# Redesigning a nanobody against a polyketide cyclase

The target is a polyketide cyclase: MESVSVTRTFDADPETVRDAMADVQPFMAAAGFDETRVDGDDLTIVNGFGLAAIELSLTIVDRDDVELAYEQDEGIFEEMWTTYEVAAEDGGTRVTATTEFQLDVAVVGAVLDATVIKRQRRRELTKQFDWLESNLT

The starting nanobody, numbered sequentially rather than by an antibody scheme: QVQLQESGGGLVQAGGSLRLSCAASGNISSLALVGWYRQAPGKEREFVAAIADSGRTNYADSVKGRFTISRDNAKNTVYLQMNSLKPEDTAVYYCASLQYRYWGQGTQVTVSS

Predicted starting complex, target first:
Amino acid sequence: MESVSVTRTFDADPETVRDAMADVQPFMAAAGFDETRVDGDDLTIVNGFGLAAIELSLTIVDRDDVELAYEQDEGIFEEMWTTYEVAAEDGGTRVTATTEFQLDVAVVGAVLDATVIKRQRRRELTKQFDWLESNLT
Amino acid sequence: QVQLQESGGGLVQAGGSLRLSCAASGNISSLALVGWYRQAPGKEREFVAAIADSGRTNYADSVKGRFTISRDNAKNTVYLQMNSLKPEDTAVYYCASLQYRYWGQGTQVTVSS
Repeated sequence: MESVSVTRTFDADPETVRDAMADVQPFMAAAGFDETRVDGDDLTIVNGFGLAAIELSLTIVDRDDVELAYEQDEGIFEEMWTTYEVAAEDGGTRVTATTEFQLDVAVVGAVLDATVIKRQRRRELTKQFDWLESNLT
Repeated sequence: QVQLQESGGGLVQAGGSLRLSCAASGNISSLALVGWYRQAPGKEREFVAAIADSGRTNYADSVKGRFTISRDNAKNTVYLQMNSLKPEDTAVYYCASLQYRYWGQGTQVTVSS
């Protein structure tokens, strides 16, 4: 199981941060995917992985103590989930975004590199946080 | 949903050629990334070649220059042309849709010395 985590403190109260994140379509699109579609709890992204742009079918799920969570239904990972935890912190709000994923290395190891995926995922999460900062005012 | 069916396996002399086919049913977008894999008796399944919808390809070092992967979107088919076959190429060959991690049933290739 591979893991990527990004944390940032925002100069806004937690409720303001949660409200901005509740606009799921633009928040998800801010990651810079080739395509992003939201239909209720169904979330579809098209994302580049080396050779090709690959479609992932995701579901937004309820998880205790997190503001937003989604997991892969169908896609190239054996498992993948992401959570965004929002917590009050002196002078603002701390948001921690965590993605965990598992590759079937025997199947995809020749065309996908976990280190490259982690680097790309970190950039995607950072872009979402940049968008969030821009939309708190 | 995509279903994959391999064909074209068989018995061939060393130095010979075979062409494997992987026919897909369903939406053509499910073929964004298709791979060929093989498994010899008592060995782990190993990667052979992959092709993306862009036409970009990737090959295992052991088959570069001998095998060619290609696609025909009008027929919803991916091919593996295998030339200069060696006894160590003997295996069950599988095609897979990597986008959804679906596998075919496999086709036997046997290369006699």

All structures and changes in binding described here come from computation, not from experiments.

## Y100R

The binder's Y100, in CDR3, rests against target E74. With arginine there, the variant ranks about the same, and the starting design remains the template.

R100 forms salt bridges with target E55 and E74, but its neighbor R101 loses its hold on target F77. The gain and loss may cancel.

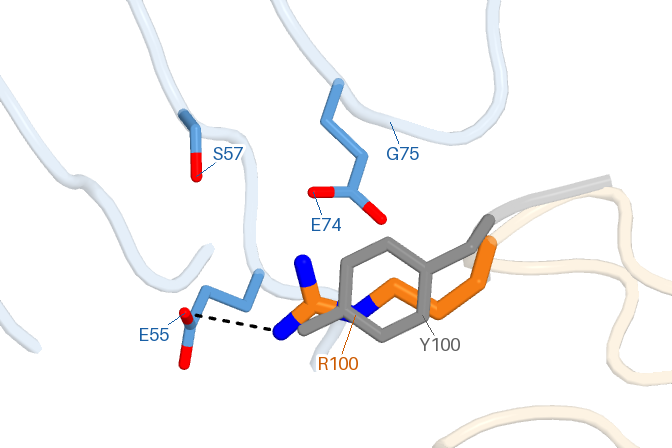
Y100R near target E55 and E74, with the old side chain gray, the new one orange and target residues blue. Throughout, dashed lines are the polar contacts of just the one model drawn; some don't hold up in repeat predictions, and the text doesn't count them.

## A50F, Q99L and R101Y

Binder A50 grazes target L51 and V111. In CDR3, Q99 lies against target I54 and E55, while R101 contacts target I76, F77 and E78. Replacing all three gives a variant that ranks far worse.

No reliable binding pose emerges. Crowding by phenylalanine is one possible cause, though the substitutions cannot be judged separately.

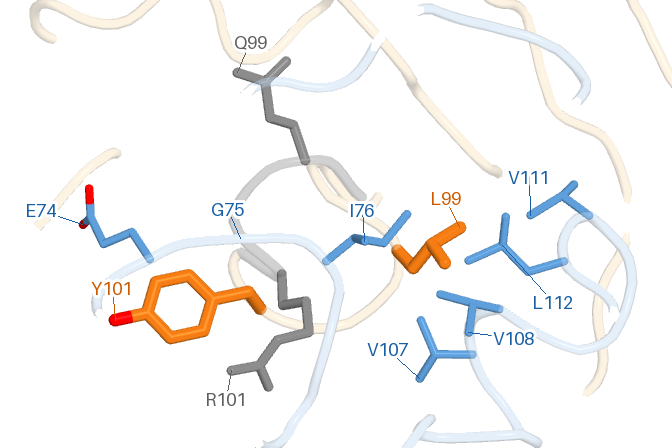
R101Y and Q99L, overlaid on the template's pose near target E74, I76 and V107.

## T57R and L98M

Binder T57 only brushes target L51, and binder L98 sits loosely beside target I76, V107, V108 and V111. This pair of substitutions ranks worse.

The variant's placement is uncertain, so there are no contacts to explain the drop.

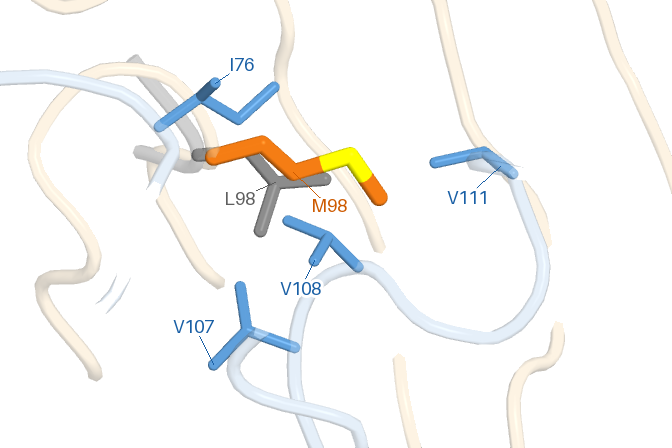
L98M beside target I76, V107, V108 and V111.

## L98I and Q99A

The binder's loosely fitting L98 becomes isoleucine, and Q99, which touches target I54 and E55, shrinks to alanine. The variant ranks better and becomes the template.

I98 now nestles against target V107, V108 and V111. A99 retains the backbone hydrogen bond that Q99 made to target I76. Binder D53 gains contact with target A52 and the backbone of target A53, while binder A52 eases off target L51. Isoleucine's branch near the backbone may fit the valine patch more snugly, but either substitution could be responsible.

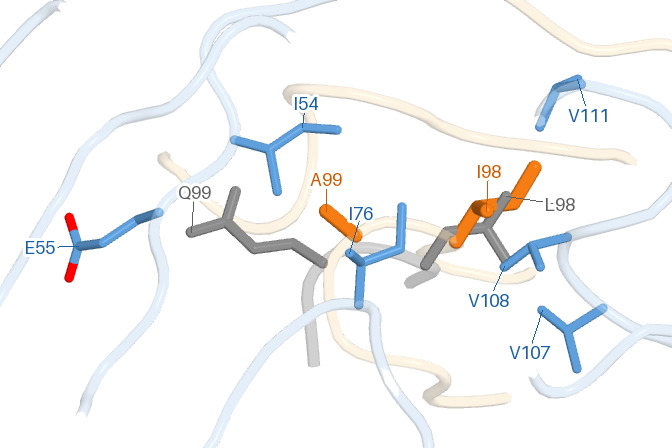
L98I and Q99A with target I54, E55, I76, V107, V108 and V111.

## A50Y, Y100R and R101N

Binder A50 lies just within reach of target V111, Y100 meets target E74, and R101 hydrogen-bonds to the target backbone at G75 and F77. Together, these substitutions rank far worse.

The model finds no dependable pose. Tyrosine may be too bulky at position 50, or asparagine too short to replace arginine.

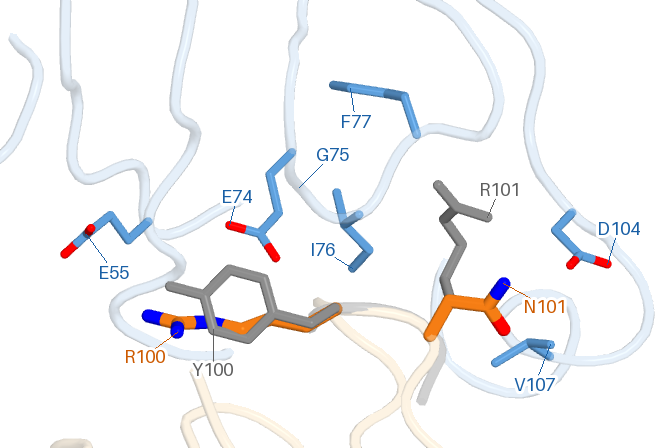
R101N and Y100R, overlaid on the template's pose near target E55, E74, G75 and F77.

## I98L and A99S

Binder I98, on the target's valine patch, returns to leucine, while A99, backbone-bonded to target I76, becomes serine. The result ranks far worse than the template.

Its pose is unresolved. Leucine may loosen the packing, and serine may put a hydroxyl in greasy surroundings.

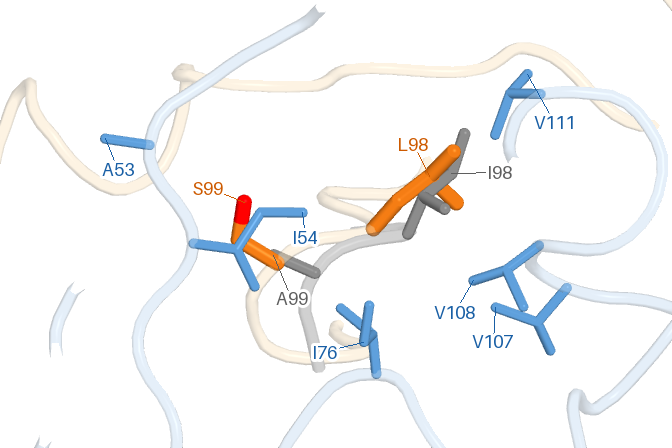
I98L and A99S near target I54, I76, V107, V108 and V111.

## A50G and D53A

In the binder's CDR2, A50 skims target V111, and D53 touches target A52 and hydrogen-bonds to the backbone of target A53. With both side chains trimmed, the variant ranks far worse.

No clear complex is predicted. Losing aspartate's hydrogen bond could matter, as could glycine's added flexibility.

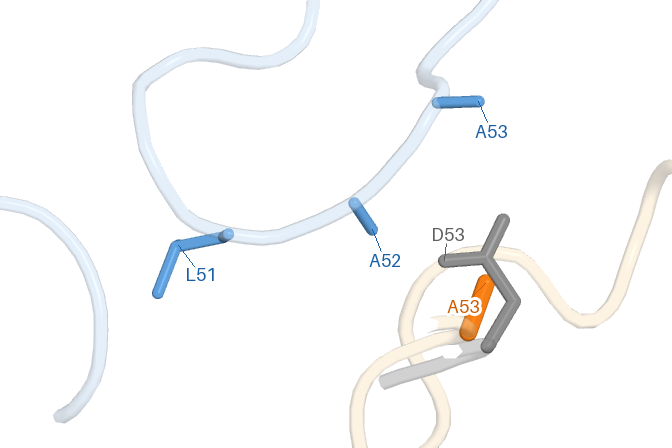
D53A, overlaid on the template's pose beside target L51, A52 and A53.

## L33Y

The binder's L33, in CDR1, lightly touches target L51, A52, I54, I76 and V111. Tyrosine in its place ranks far worse.

The nanobody cannot be placed with confidence. A large ring with a polar tip probably fits this hydrophobic surface poorly.

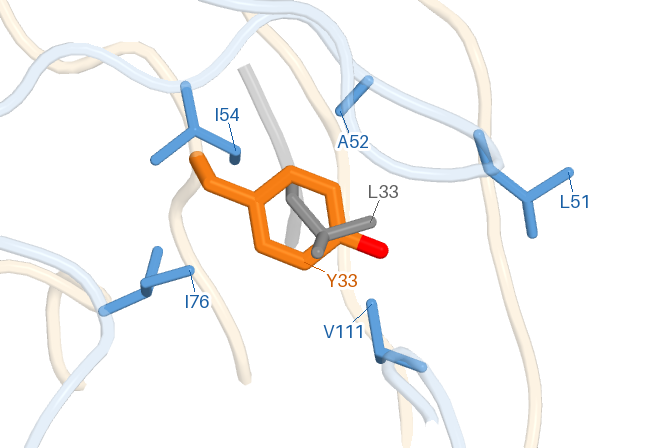
L33Y among target L51, A52, I54, I76 and V111.

## A52S, I98L and A99T

Binder A52 sits at the edge of target L51 and A52, I98 rests on the target valines, and A99 pairs with the backbone of target I76. The triple variant ranks far worse.

Without a trustworthy pose, the cause stays open. As with I98L and A99S, leucine at 98 accompanies a hydroxyl at 99, which suggests an unfavorable combination.

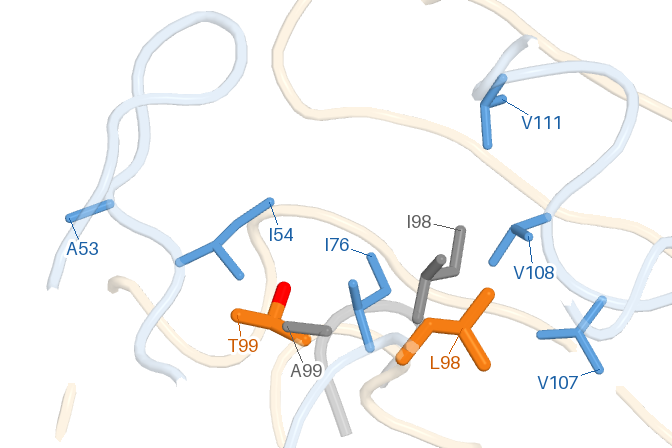
I98L and A99T near target I54, I76, V107, V108 and V111.

## Y100R with I98 and A99 in place

Binder Y100 still leans on target E74. On this template, arginine ranks better, and the substitution is carried forward.

R100 again forms salt bridges with target E55 and E74, and R101 again gives up hydrogen bonding to the target backbone. This time, binder F47 and N58 also gain contact with target V111, and I98 with target I76. That extra packing may explain why matching the charges now pays off.

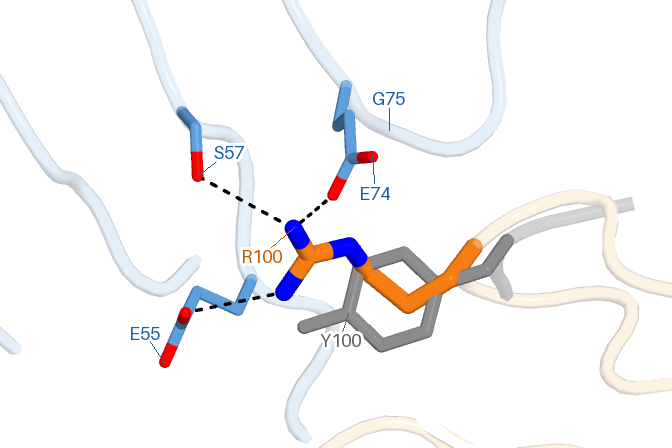
Y100R with target E55, S57, E74 and G75.

## R56A

The binder's R56, in CDR2, hydrogen-bonds to the backbone of target G50. Cut back to alanine, it yields a variant that ranks worse.

A56 touches target L51, but the hydrogen bond is gone. Binder D53 also loses its packing against target A52, as does N58 against target V111. Arginine's reach seems to help steady CDR2.

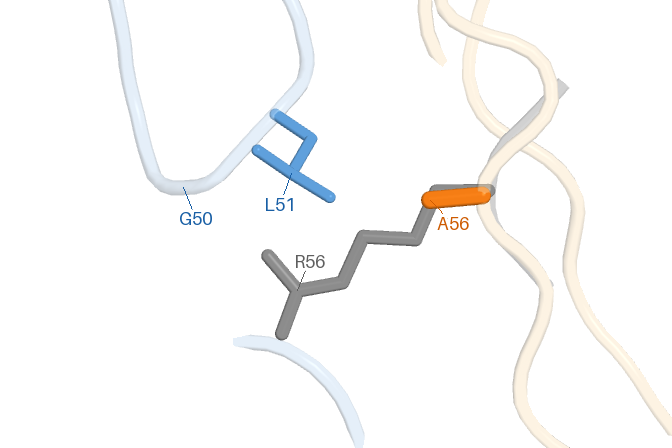
R56A beside target G50 and L51.

## I28P, S29E and N58R

Binder I28 has no lasting target contact, S29 grazes target E55, and N58 lies against target V111. This combination ranks better, making it the new template.

R58 hydrogen-bonds to the backbone of target A110, and R100 to that of target E55. L33 settles against target A52 and R56 against target L51, although D53 and R56 lose their hydrogen bonds. P28 still makes no steady contact, and E29 presses against target E55 despite their like charges. R58 is a plausible contributor, but its effect is not isolated.

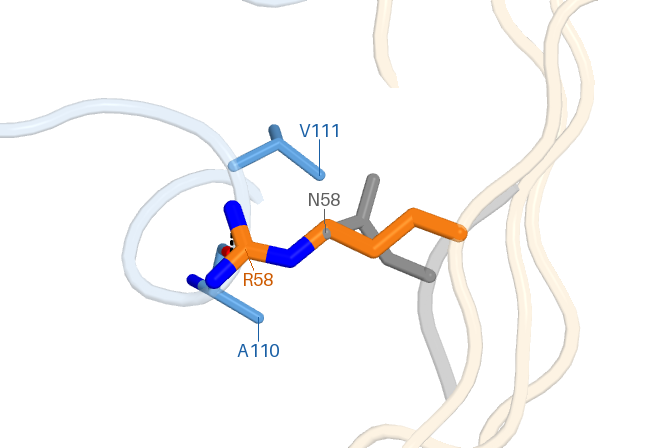
N58R next to target A110 and V111.

## A32T and I98L

Binder A32 makes glancing contact with target A52, A53 and I54, while I98 now rests mainly on target V108. With threonine and leucine there, the variant ranks worse.

T32 adds no firm contact, and L98 only skims the valines. R100 gains a salt bridge to target E55, but R101 loses its hydrogen bond to target F77. Looser packing at 98 may contribute to the decline.

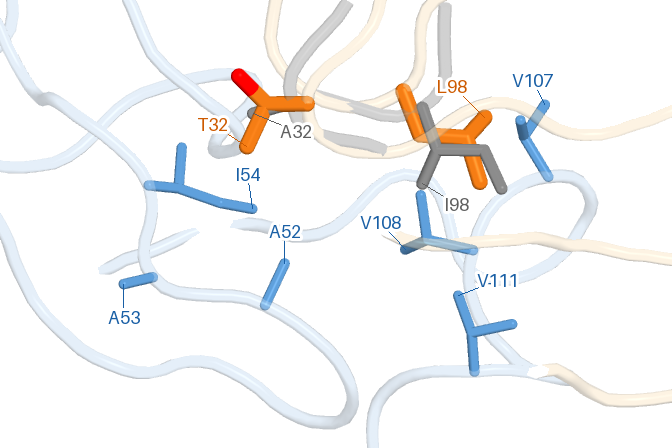
I98L and A32T with target A52, A53, I54, V107, V108 and V111.

## T57N, S97G and R100M

Binder T57 and S97 lightly touch target L51 and V107, respectively. R100 bonds to the backbone of target E55 and lies along target E74 and G75. The variant carrying all three substitutions ranks far worse.

It has no well-defined pose. Removing a positive charge beside two glutamates is a likely cost, and glycine may also loosen CDR3.

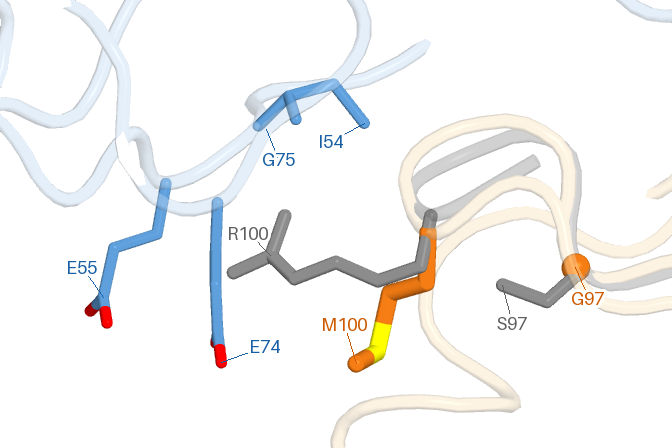
R100M and S97G, overlaid on the template's pose near target I54, E55, E74 and G75.

## L33Y with P28, E29, R58 and R100 in place

Binder L33 now sits against target L51 and A52. Changing it to tyrosine ranks far worse here too.

This time there is a pose, with Y33 contacting target L51, A52, I54 and V111, while R101 lets go of target V107. The contacts do not explain so large a drop. Strain or a poorly accommodated hydroxyl might outweigh the added packing.

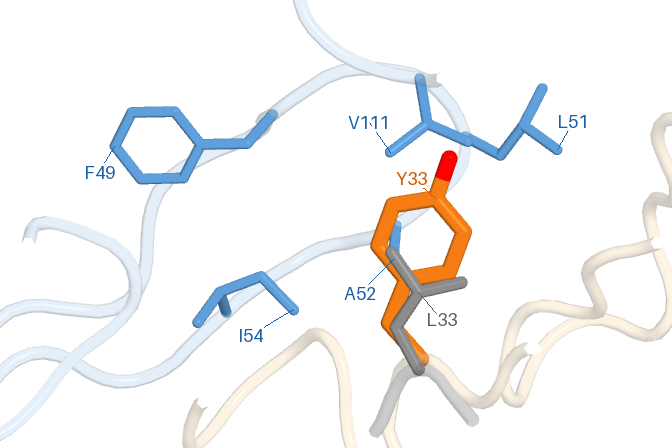
L33Y among target F49, L51, A52, I54 and V111.

## I98F

Binder I98, in contact with target V108, becomes phenylalanine. The variant ranks far worse.

No convincing pose is found. Both residues are hydrophobic, so the ring's size or shape is the probable problem.

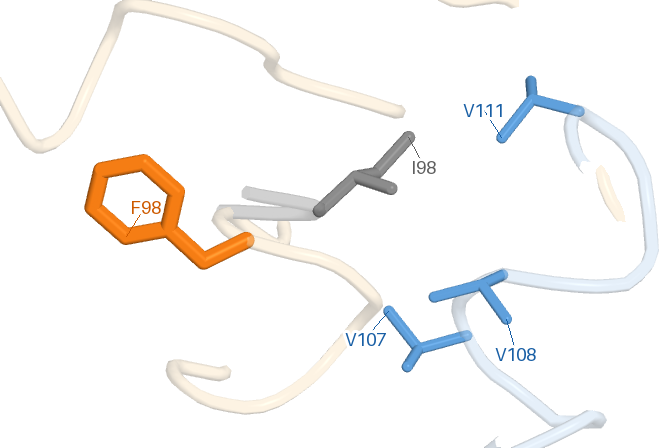
I98F, overlaid on the template's pose beside target V107, V108 and V111.

## What this target wants from a binder

The best design carries I28P, S29E, N58R, L98I, Q99A and Y100R. It ranks far better than the starting nanobody, and its interface is predicted with confidence.

Its sequence is: QVQLQESGGGLVQAGGSLRLSCAASGNPESLALVGWYRQAPGKEREFVAAIADSGRTRYADSVKGRFTISRDNAKNTVYLQMNSLKPEDTAVYYCASIARRYWGQGTQVTVSS

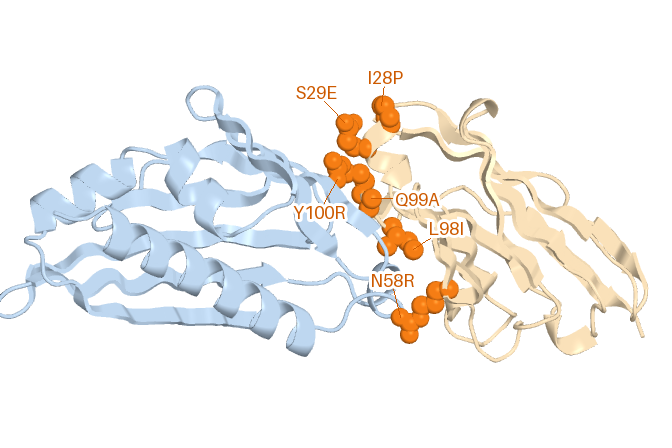
The final complex, with the target pale blue, the binder pale orange and side chains that differ from the start as orange spheres.

The predictions favor moderately sized aliphatic side chains at two binder positions: isoleucine at 98, by target V108, and leucine at 33, by target L51 and A52. The binder's framework aromatics Y37, F47 and W103, never varied here, cover target V107, A110 and V111. At position 99, alanine is enough alongside I98, probably because the hydrogen bond to target I76 needs only the backbone.

Around this core, the predictions favor arginine. Binder R100 faces the acidic target residues E55 and E74, though its benefit appears only after L98I and Q99A. R56 outranks alanine, and R58 and R101 reach the target backbone at A110 and F77, respectively.

The clearest things to avoid are tyrosine at 33 and phenylalanine at 98, each of which sharply weakens predicted binding on its own. Variants that replace binder A50 or R101, restore leucine at 98, or add a hydroxyl at 99 also rank worse, but those changes always come with others, so their individual costs are uncertain.